User: The target is a homeodomain phBC6A51-type domain-containing protein from Epsilonproteobacteria: MKTDYEKIAEKLKIGISTLYQWKKTRPELYDFIINSFHITENGNNKKTDIKKELCKYLEDLTQEELELYYHEIKARALRKKIG

My starting design is a 94-residue minibinder: SESDRDEAISELVDNAVDSFEKAIKAVAKPSKESPDAIKKRLKSKLKSALKRAIAADLGGSEDGGESPDALREDADAFQEINALAKIAAENSNS

Here is the predicted structure of the unmutated complex.
């Protein structure tokens, strides 16, 4: 079973030892790579749930923001049908 | 191959920058840069910085490849995107 570090090294075509070296020598680069890998993994896992994820973000919006986005989405949907 | 690595770098950087859109919009409000300009700048800087780091540490060209200014710019780019990740986390709590 491959670890997250092995998956990252394989994707970037680097040795696993290079990635461990970066943890010590280039910590900002290392942090970026780890964060980016988790973002890519989460994005793939949530592709089928995009509507569910959108609903979660809508819960944090004010009524005014909801009305703005509602009208914008409606206008775009109507334009898409006309084209 | 080197072409395959460049593709992986581009995909990783693009996905990361695009995922921080809310934080980028928040930073764009007080600045004169648009969110799209910030994304483009970060994508370019991060791709270049990652390519340089790989070349320096894998290729063995340590004495021929990098100026002090380039190394500082690369570190600054990584610090900037990591700061955006912190802003995104803090904004989700408020």
């Amino acid at each position: 079973m491959k670890t997250d570090y092995e998956k990252i090294a394989e994707k970037l075509k680097i040795g696993i030892s290079t990635l461990y070296q970066w943890k010590k020598t280039r910590p900002e680069l290392y942090d970026f790579i780890i964060n980016s890998f988790h973002i890519t993994e989460n994005g793939n896992n949530k592709k089928t749930d995009i509507k569910k994820e959108l609903c979660k973000y809508l819960e944090d919006l004010t009524q005014e923001e909801l009305e703005l986005y509602y009208h914008e989405i409606k206008a775009r949907a109507l334009r898409k049908k006309i084209g | 191959s080197e072409s395959d690595r460049d593709e992986a770098i581009s995909e990783l950087v693009d996905n990361a920058v695009d995922s921080f859109e809310k934080a980028i919009k928040a930073v764009a409000k007080p600045s004169k840069e648009s969110p799209d300009a910030i994304k483009k700048r970060l994508k370019s800087k991060l791709k270049s910085a990652l390519k340089r780091a790989i070349a320096a540490d894998l290729g063995g060209s340590e004495d021929g490849g990098e100026s002090p200014d380039a190394l500082r710019e690369d570190a600054d780019a990584f610090q900037e995107i990591n700061a955006l990740a912190k802003i995104a986390a803090e904004n989700s709590n408020s």

How does it sit on the target?

Reply: Every structure and effect on binding here is computed, not measured. Binder helix 1 runs from target Lys13 to Ile39. On helix 2, Leu50 and Ile54 cover target Trp22, while Asp57 hydrogen-bonds to that ring and forms a salt bridge with target Arg26. Helix 3 lies over target Glu28 and Leu29. Binder Val13, Ala16, Leu46, Phe78 and Ile81 surround target Phe32. This design is our first reference, and all substitutions are in the binder.

User: Should Leu12→Tyr + Ala16→Tyr + Ile81→Leu bind worse than the reference?

Reply: No, it is predicted to bind about the same, so the reference stays. Tyr12 reaches target Lys11, Leu12 and Phe37, Tyr16 hydrogen-bonds to target Asn35, and Leu81 remains on target Phe32. Losses elsewhere, including binder Leu46's contact with that ring, may offset the gains.

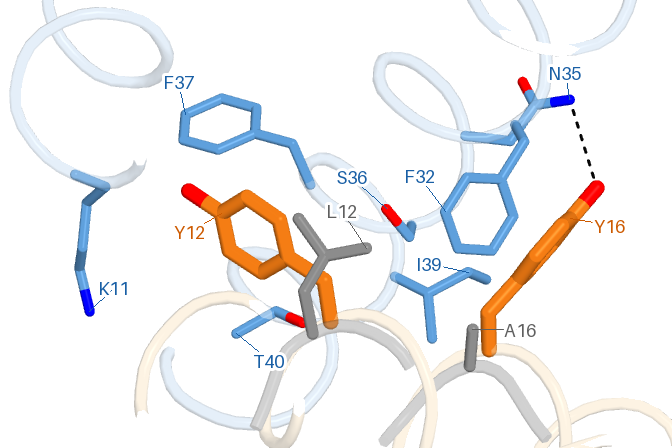
Leu12→Tyr and Ala16→Tyr near target Lys11, Phe32 and Asn35, with old side chains gray, new ones orange and target residues blue. Dashes in these pictures mark polar contacts in a single prediction; some don't hold up in repeat predictions, and the text doesn't count them.

User: Does Ser1→Ala + Leu46→Phe + Ala53→Glu strengthen the binder's hold?

Reply: No, predicted binding gets far weaker, with no reliable placement of the binder. Leu46 and Ala53 normally meet target Phe32 and Arg26, respectively, so larger replacements may crowd them. Ser1 is peripheral, but the effects cannot be separated.

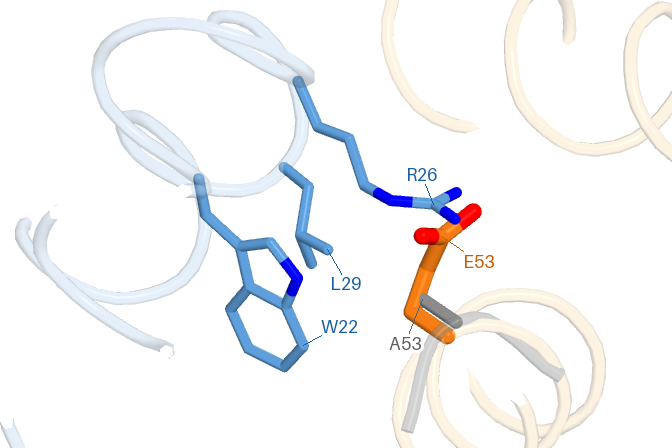
Ala53→Glu, overlaid on the earlier design's pose, near target Trp22, Arg26 and Leu29.

User: I'm considering ordering Glu11→Leu. Does it bind better or worse?

Reply: Neither, the prediction is about the same. Glu11 only grazes target Lys11 and leucine finds no lasting contact, so this position seems to contribute little.

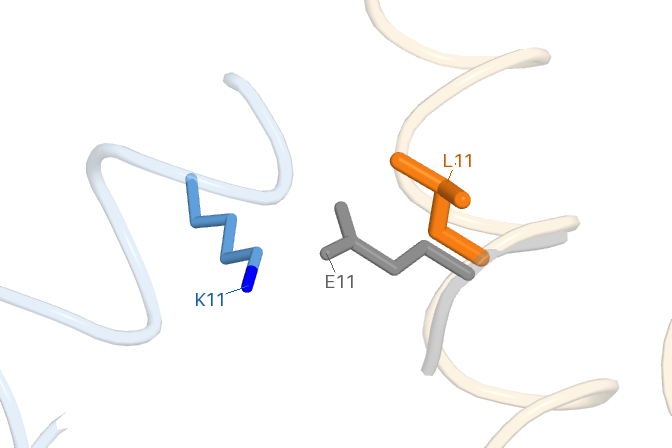
Glu11→Leu beside target Lys11.

User: Should Val13→Phe bind worse than the reference?

Reply: Yes, it is predicted to be worse, and its position on the target becomes uncertain. Val13 rests against target Phe32, where there is probably too little room for another ring.

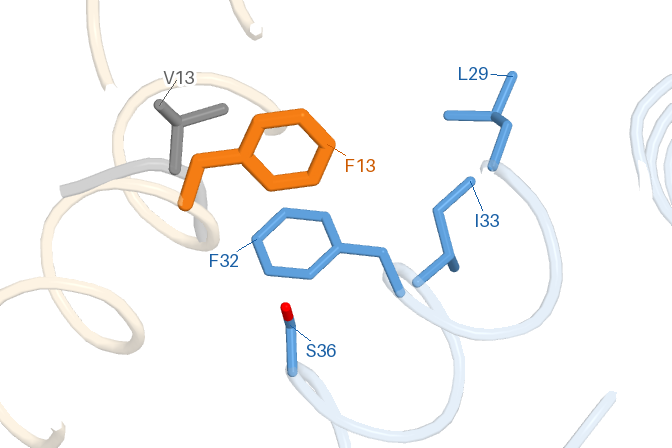
Val13→Phe near target Leu29, Phe32 and Ile33.

User: Does Leu12→Tyr alone strengthen the hold?

Reply: Yes, it strengthens predicted binding and becomes the reference. Leucine touches target Ser36, whereas tyrosine lies against target Lys11, Leu12 and Ile33 and hydrogen-bonds to the Ile33 backbone. A broad ring with a polar tip seems to suit this patch. Its earlier companions, Tyr16 and Leu81, apparently cancel the benefit between them.

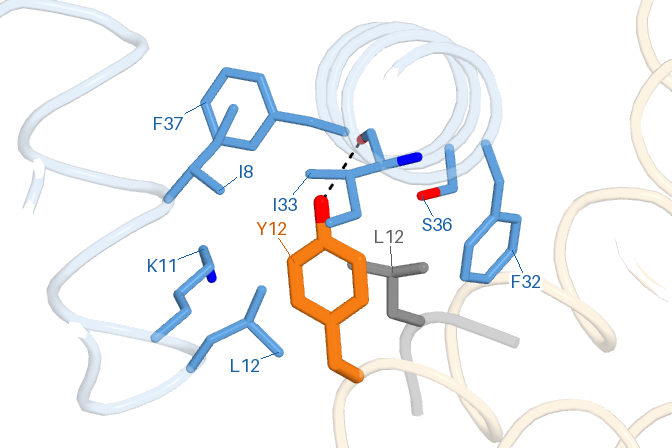
Leu12→Tyr among target Lys11, Leu12, Ile33 and Ser36.

User: Is Phe20→Tyr + Leu58→Glu + Ser92→Ala better or worse?

Reply: Better; modelled binding improves, and all three carry forward. Leu58 only brushes target Ile14 and Thr18, while Glu58 rests on both and hydrogen-bonds to target Thr18 and the Gly15 backbone. Tyr20 stays on target Ile39, and position 92 is off the interface. The carboxylate's ability to accept hydrogen bonds is the likeliest explanation, though it isn't isolated.

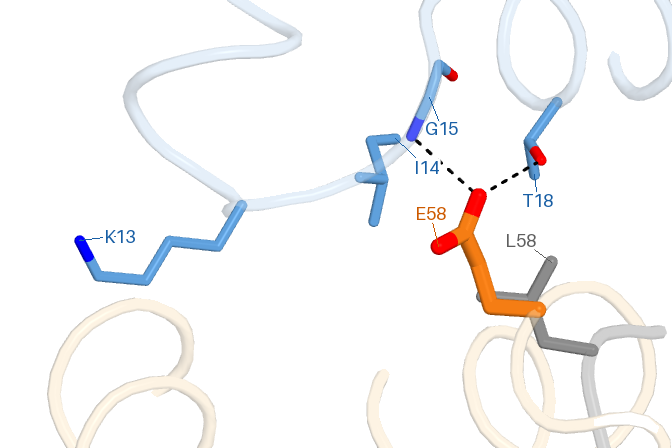
Leu58→Glu beside target Ile14, Gly15 and Thr18.

User: We're deciding what to keep. Should Asn15→Lys + Ser61→Gly + Gln79→Lys bind worse?

Reply: No, expect about the same, so the reference stands. Position 15 still skims target Thr40, and 61 has no stable contact. Lys79 touches target Glu28 as glutamine does, without a salt bridge despite the opposite charges.

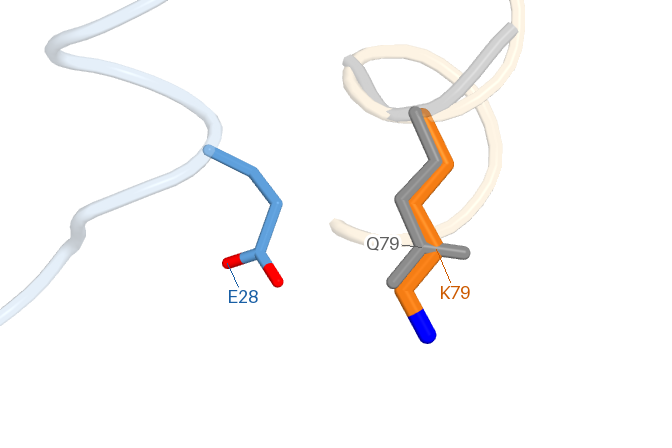
Gln79→Lys beside target Glu28.

User: Does Tyr12→Phe + Ala53→Ser + Glu58→Arg tighten the hold?

Reply: No, predicted binding stays roughly level, and the reference is unchanged. Phe12 keeps ring packing but loses the backbone hydrogen bond, and Arg58 loses glutamate's contacts. New hydrogen bonds from Ser53 to target Arg26 and from binder Asp57 to target Thr18 may compensate.

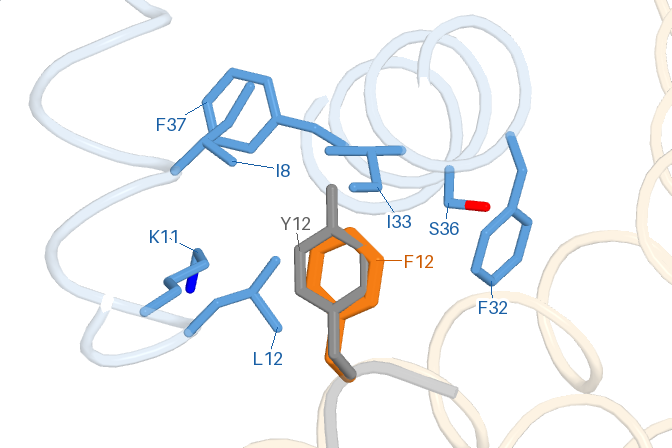
Tyr12→Phe among target Leu12, Phe32, Ile33 and Ser36.

User: Would Pro30→Lys + Ala75→Ile + Ser94→Asn bind better or worse?

Reply: Better; computed binding improves, making this the reference. Ile75 reaches target Glu28, which alanine does not, while binder Gln79 lets go of it. Positions 30 and 94 make no lasting contact. The added packing may help, as may removing a helix-disrupting proline.

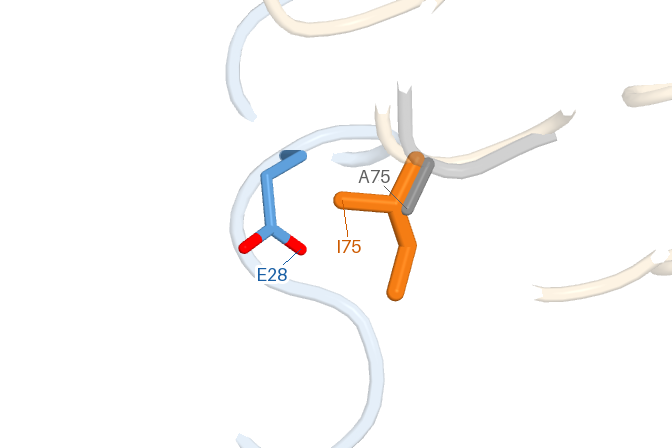
Ala75→Ile beside target Glu28.

User: Should Tyr12→Phe + Leu46→Lys + Ile81→Asp bind worse?

Reply: Yes, far worse in the prediction. Lys46 still touches target Phe32, but Asp81 leaves it, and Phe12 loses its bond to the target backbone. Since Phe12 is tolerated in an earlier variant, the likelier problem is placing charges in the nonpolar shell around target Phe32.

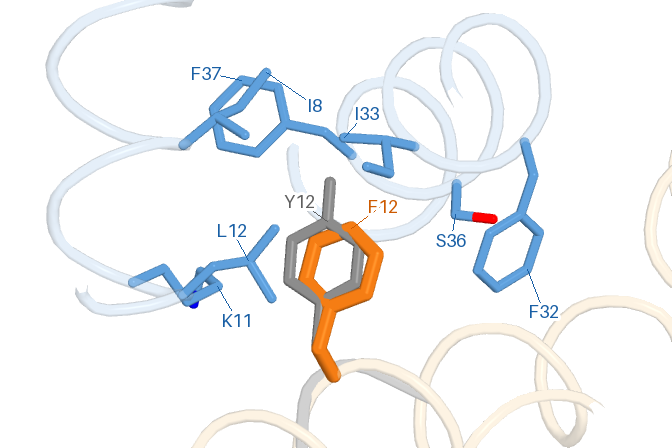
Tyr12→Phe near target Lys11, Leu12, Ile33 and Ser36.

User: Does Ala70→Glu strengthen binding?

Reply: No, modelled binding stays about where it is, so Ala70 remains. Neither side chain steadily touches the target. A salt bridge appears between binder Glu66 and target Arg26, with no evident net benefit.

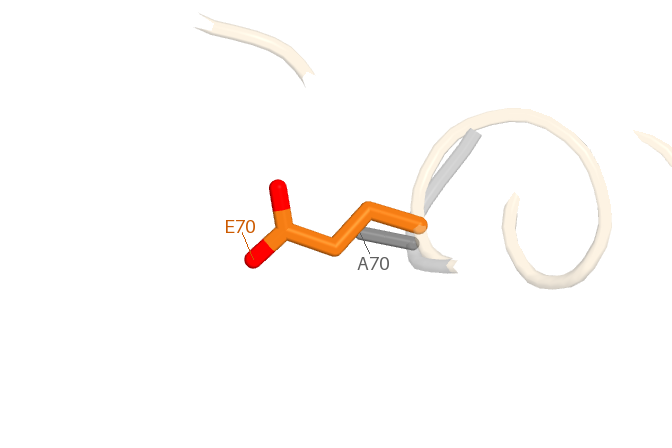
Ala70→Glu, with no target residue close enough to draw.

User: If I order Ile9→Ala + Phe78→Trp + Asn82→Tyr, is it better or worse?

Reply: Worse; predicted binding drops. Asn82 hydrogen-bonds to the target backbone at Glu28 and Phe32, whereas Tyr82 finds no stable contact, suggesting that the compact amide fits better. Trp78 keeps phenylalanine's partners and position 9 stays marginal, though either could contribute.

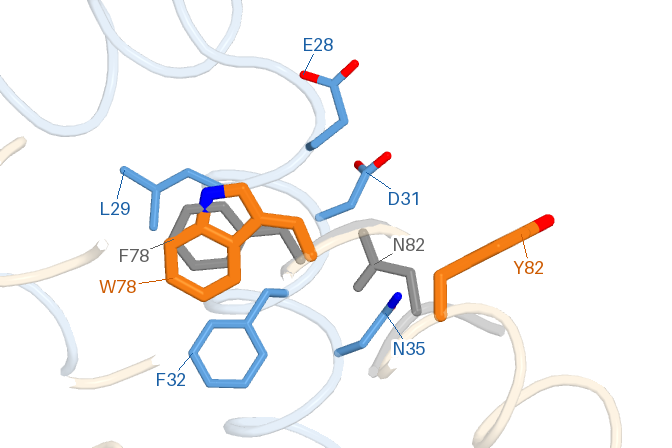
Phe78→Trp and Asn82→Tyr near target Glu28, Leu29, Asp31 and Phe32.

User: Should Tyr12→Gln + Phe78→Trp + Ile81→Val fall below the reference?

Reply: Yes, it is expected to bind worse. Gln12 hydrogen-bonds to target Lys11 and Ser36 but gives up the ring's packing against target Leu12 and Ile33, probably a poor trade. Trp78 and Val81 retain their positions' contacts, although their altered sizes may matter.

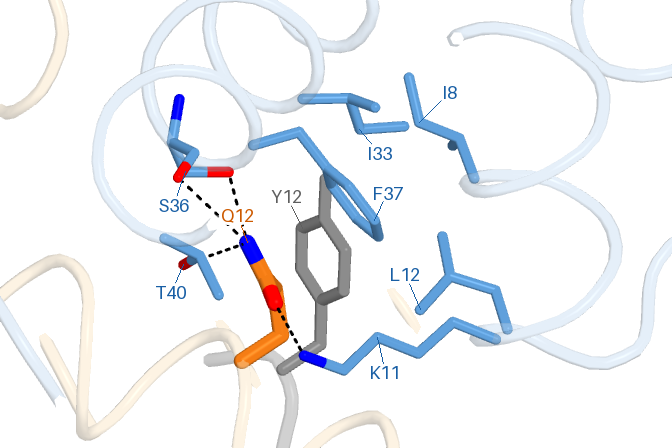
Tyr12→Gln near target Lys11, Ser36 and Phe37.

User: Does Glu58→Arg + Ile75→Val + Ile81→Lys strengthen the hold?

Reply: No, computed binding gets much weaker. Arg58 trades glutamate's hydrogen bonds for one to the target Lys13 backbone, Val75 falls short of target Glu28, and Lys81 brings a charge beside target Phe32. Arg58 also occurs in a neutral variant, so suspicion falls more on the others, especially Lys81.

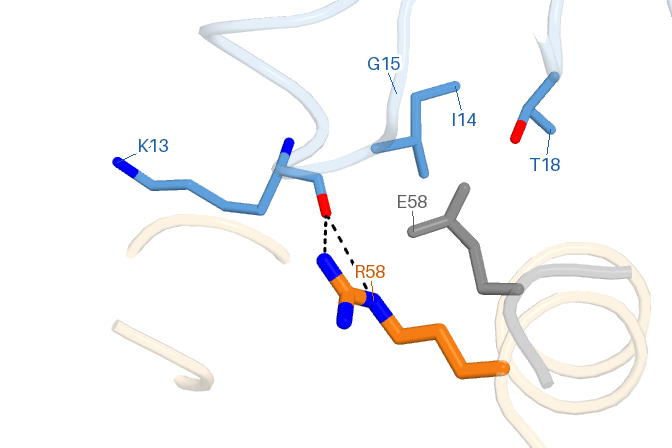
Glu58→Arg beside target Lys13, Gly15 and Thr18.

User: Does Arg5→Lys + Lys22→Leu + Lys25→Arg bind better or worse?

Reply: Better; predicted binding improves, and this becomes the reference. Lys5 loses arginine's hydrogen bond to the target Lys13 backbone, and positions 22 and 25 stay off the interface. Elsewhere, binder Ser19 gains a hydrogen bond to target Thr40, and Glu58 settles against target Thr18. The substituted residues' own contacts don't explain the gain.

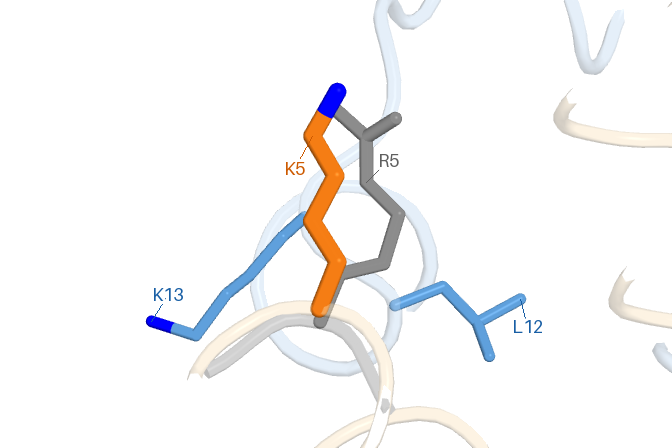
Arg5→Lys near target Leu12 and Lys13.

User: Should Tyr12→Leu + Leu50→Arg + Ala53→Trp bind worse?

Reply: Yes, it is predicted to be far worse, with no dependable bound arrangement. It reverses the helpful tyrosine substitution, puts a charge where Leu50 meets target Trp22, and adds bulk beside target Arg26. Each could hurt.

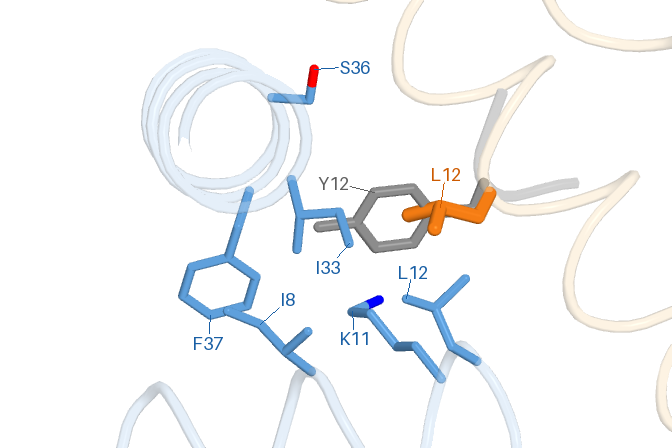
Tyr12→Leu, overlaid on the earlier design's pose, near target Lys11, Leu12 and Ile33.

User: Does Ser19→Trp + Leu50→Trp + Asn82→Gln improve the grip?

Reply: No, modelled binding weakens greatly. Trp50 extends beyond target Trp22 to more nonpolar residues, yet binder Ile54 and Glu58 lose target Ile14, as though the ring wedges the surfaces apart. Trp19 loses serine's hydrogen bond, and Gln82 loses asparagine's bonds to the target backbone. More contact at one position need not mean a better fit.

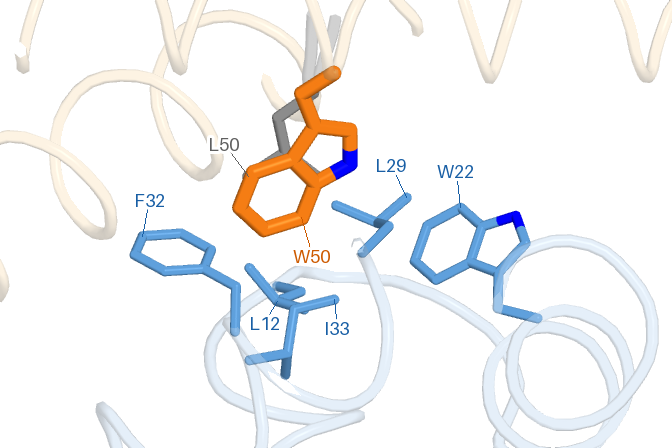
Leu50→Trp among target Leu12, Trp22, Leu29, Phe32 and Ile33.

User: Is Leu50→Lys better or worse?

Reply: Much worse; predicted binding drops sharply, and the binder cannot be placed reliably. Leucine lies against target Trp22 in a hydrophobic patch, where burying lysine's charge is probably costly.

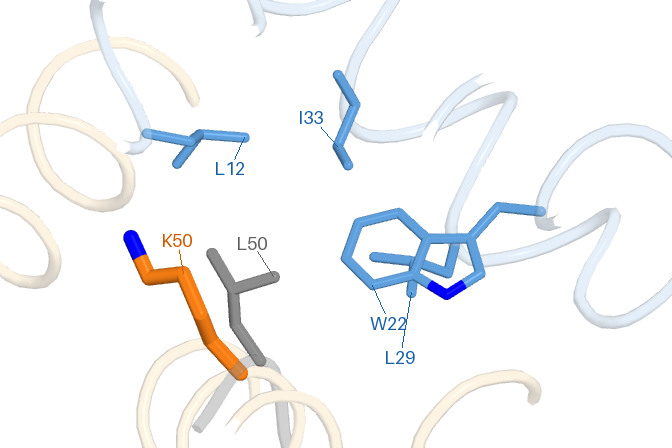
Leu50→Lys, overlaid on the earlier design's pose, near target Trp22, Leu29 and Ile33.

User: Which design is best overall?

Reply: The last reference, which has a confidently modelled interface and is predicted to bind far better than the start: SESDKDEAISEYVDNAVDSYELAIRAVAKKSKESPDAIKKRLKSKLKSALKRAIAADEGGSEDGGESPDALREDIDAFQEINALAKIAAENANN

It carries Arg5→Lys + Leu12→Tyr + Phe20→Tyr + Lys22→Leu + Lys25→Arg + Pro30→Lys + Leu58→Glu + Ala75→Ile + Ser92→Ala + Ser94→Asn.

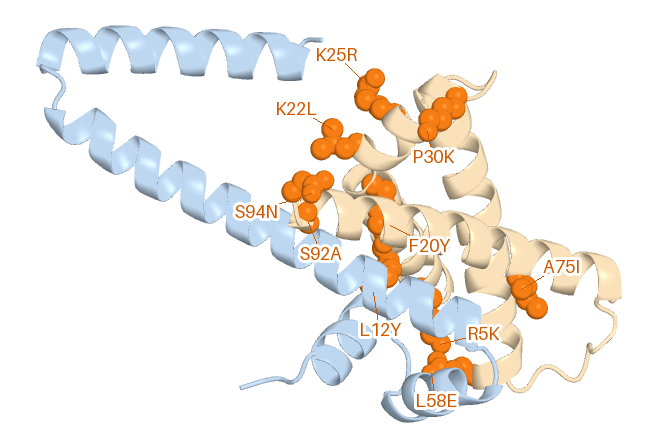
The final complex, with the target pale blue, the binder pale orange and side chains that differ from the start as orange spheres.

User: What does this target want from a binder?

Reply: The predictions favor a closely fitted nonpolar core, with binder Leu46, Phe78 and Ile81 around target Phe32, and binder Leu50 and Ile54 on target Trp22. They also favor an aromatic ring at binder position 12, where tyrosine is the only gain shown in isolation.

Around that core, the favored design uses well-placed polar groups: Asp57 for target Trp22 and Arg26, Asn82 for the target backbone, and Ser19 for target Thr40. Glu58 near target Thr18 and Ile75 against target Glu28 accompany improvements, though neither is tested alone and Glu58 appears replaceable in one combination.

The predictions argue against lysine at binder position 50 and phenylalanine at 13. Less directly, combined variants warn against charges at 46 and 81, bulky rings at 46, 50 and 53, and larger replacements for Asn82.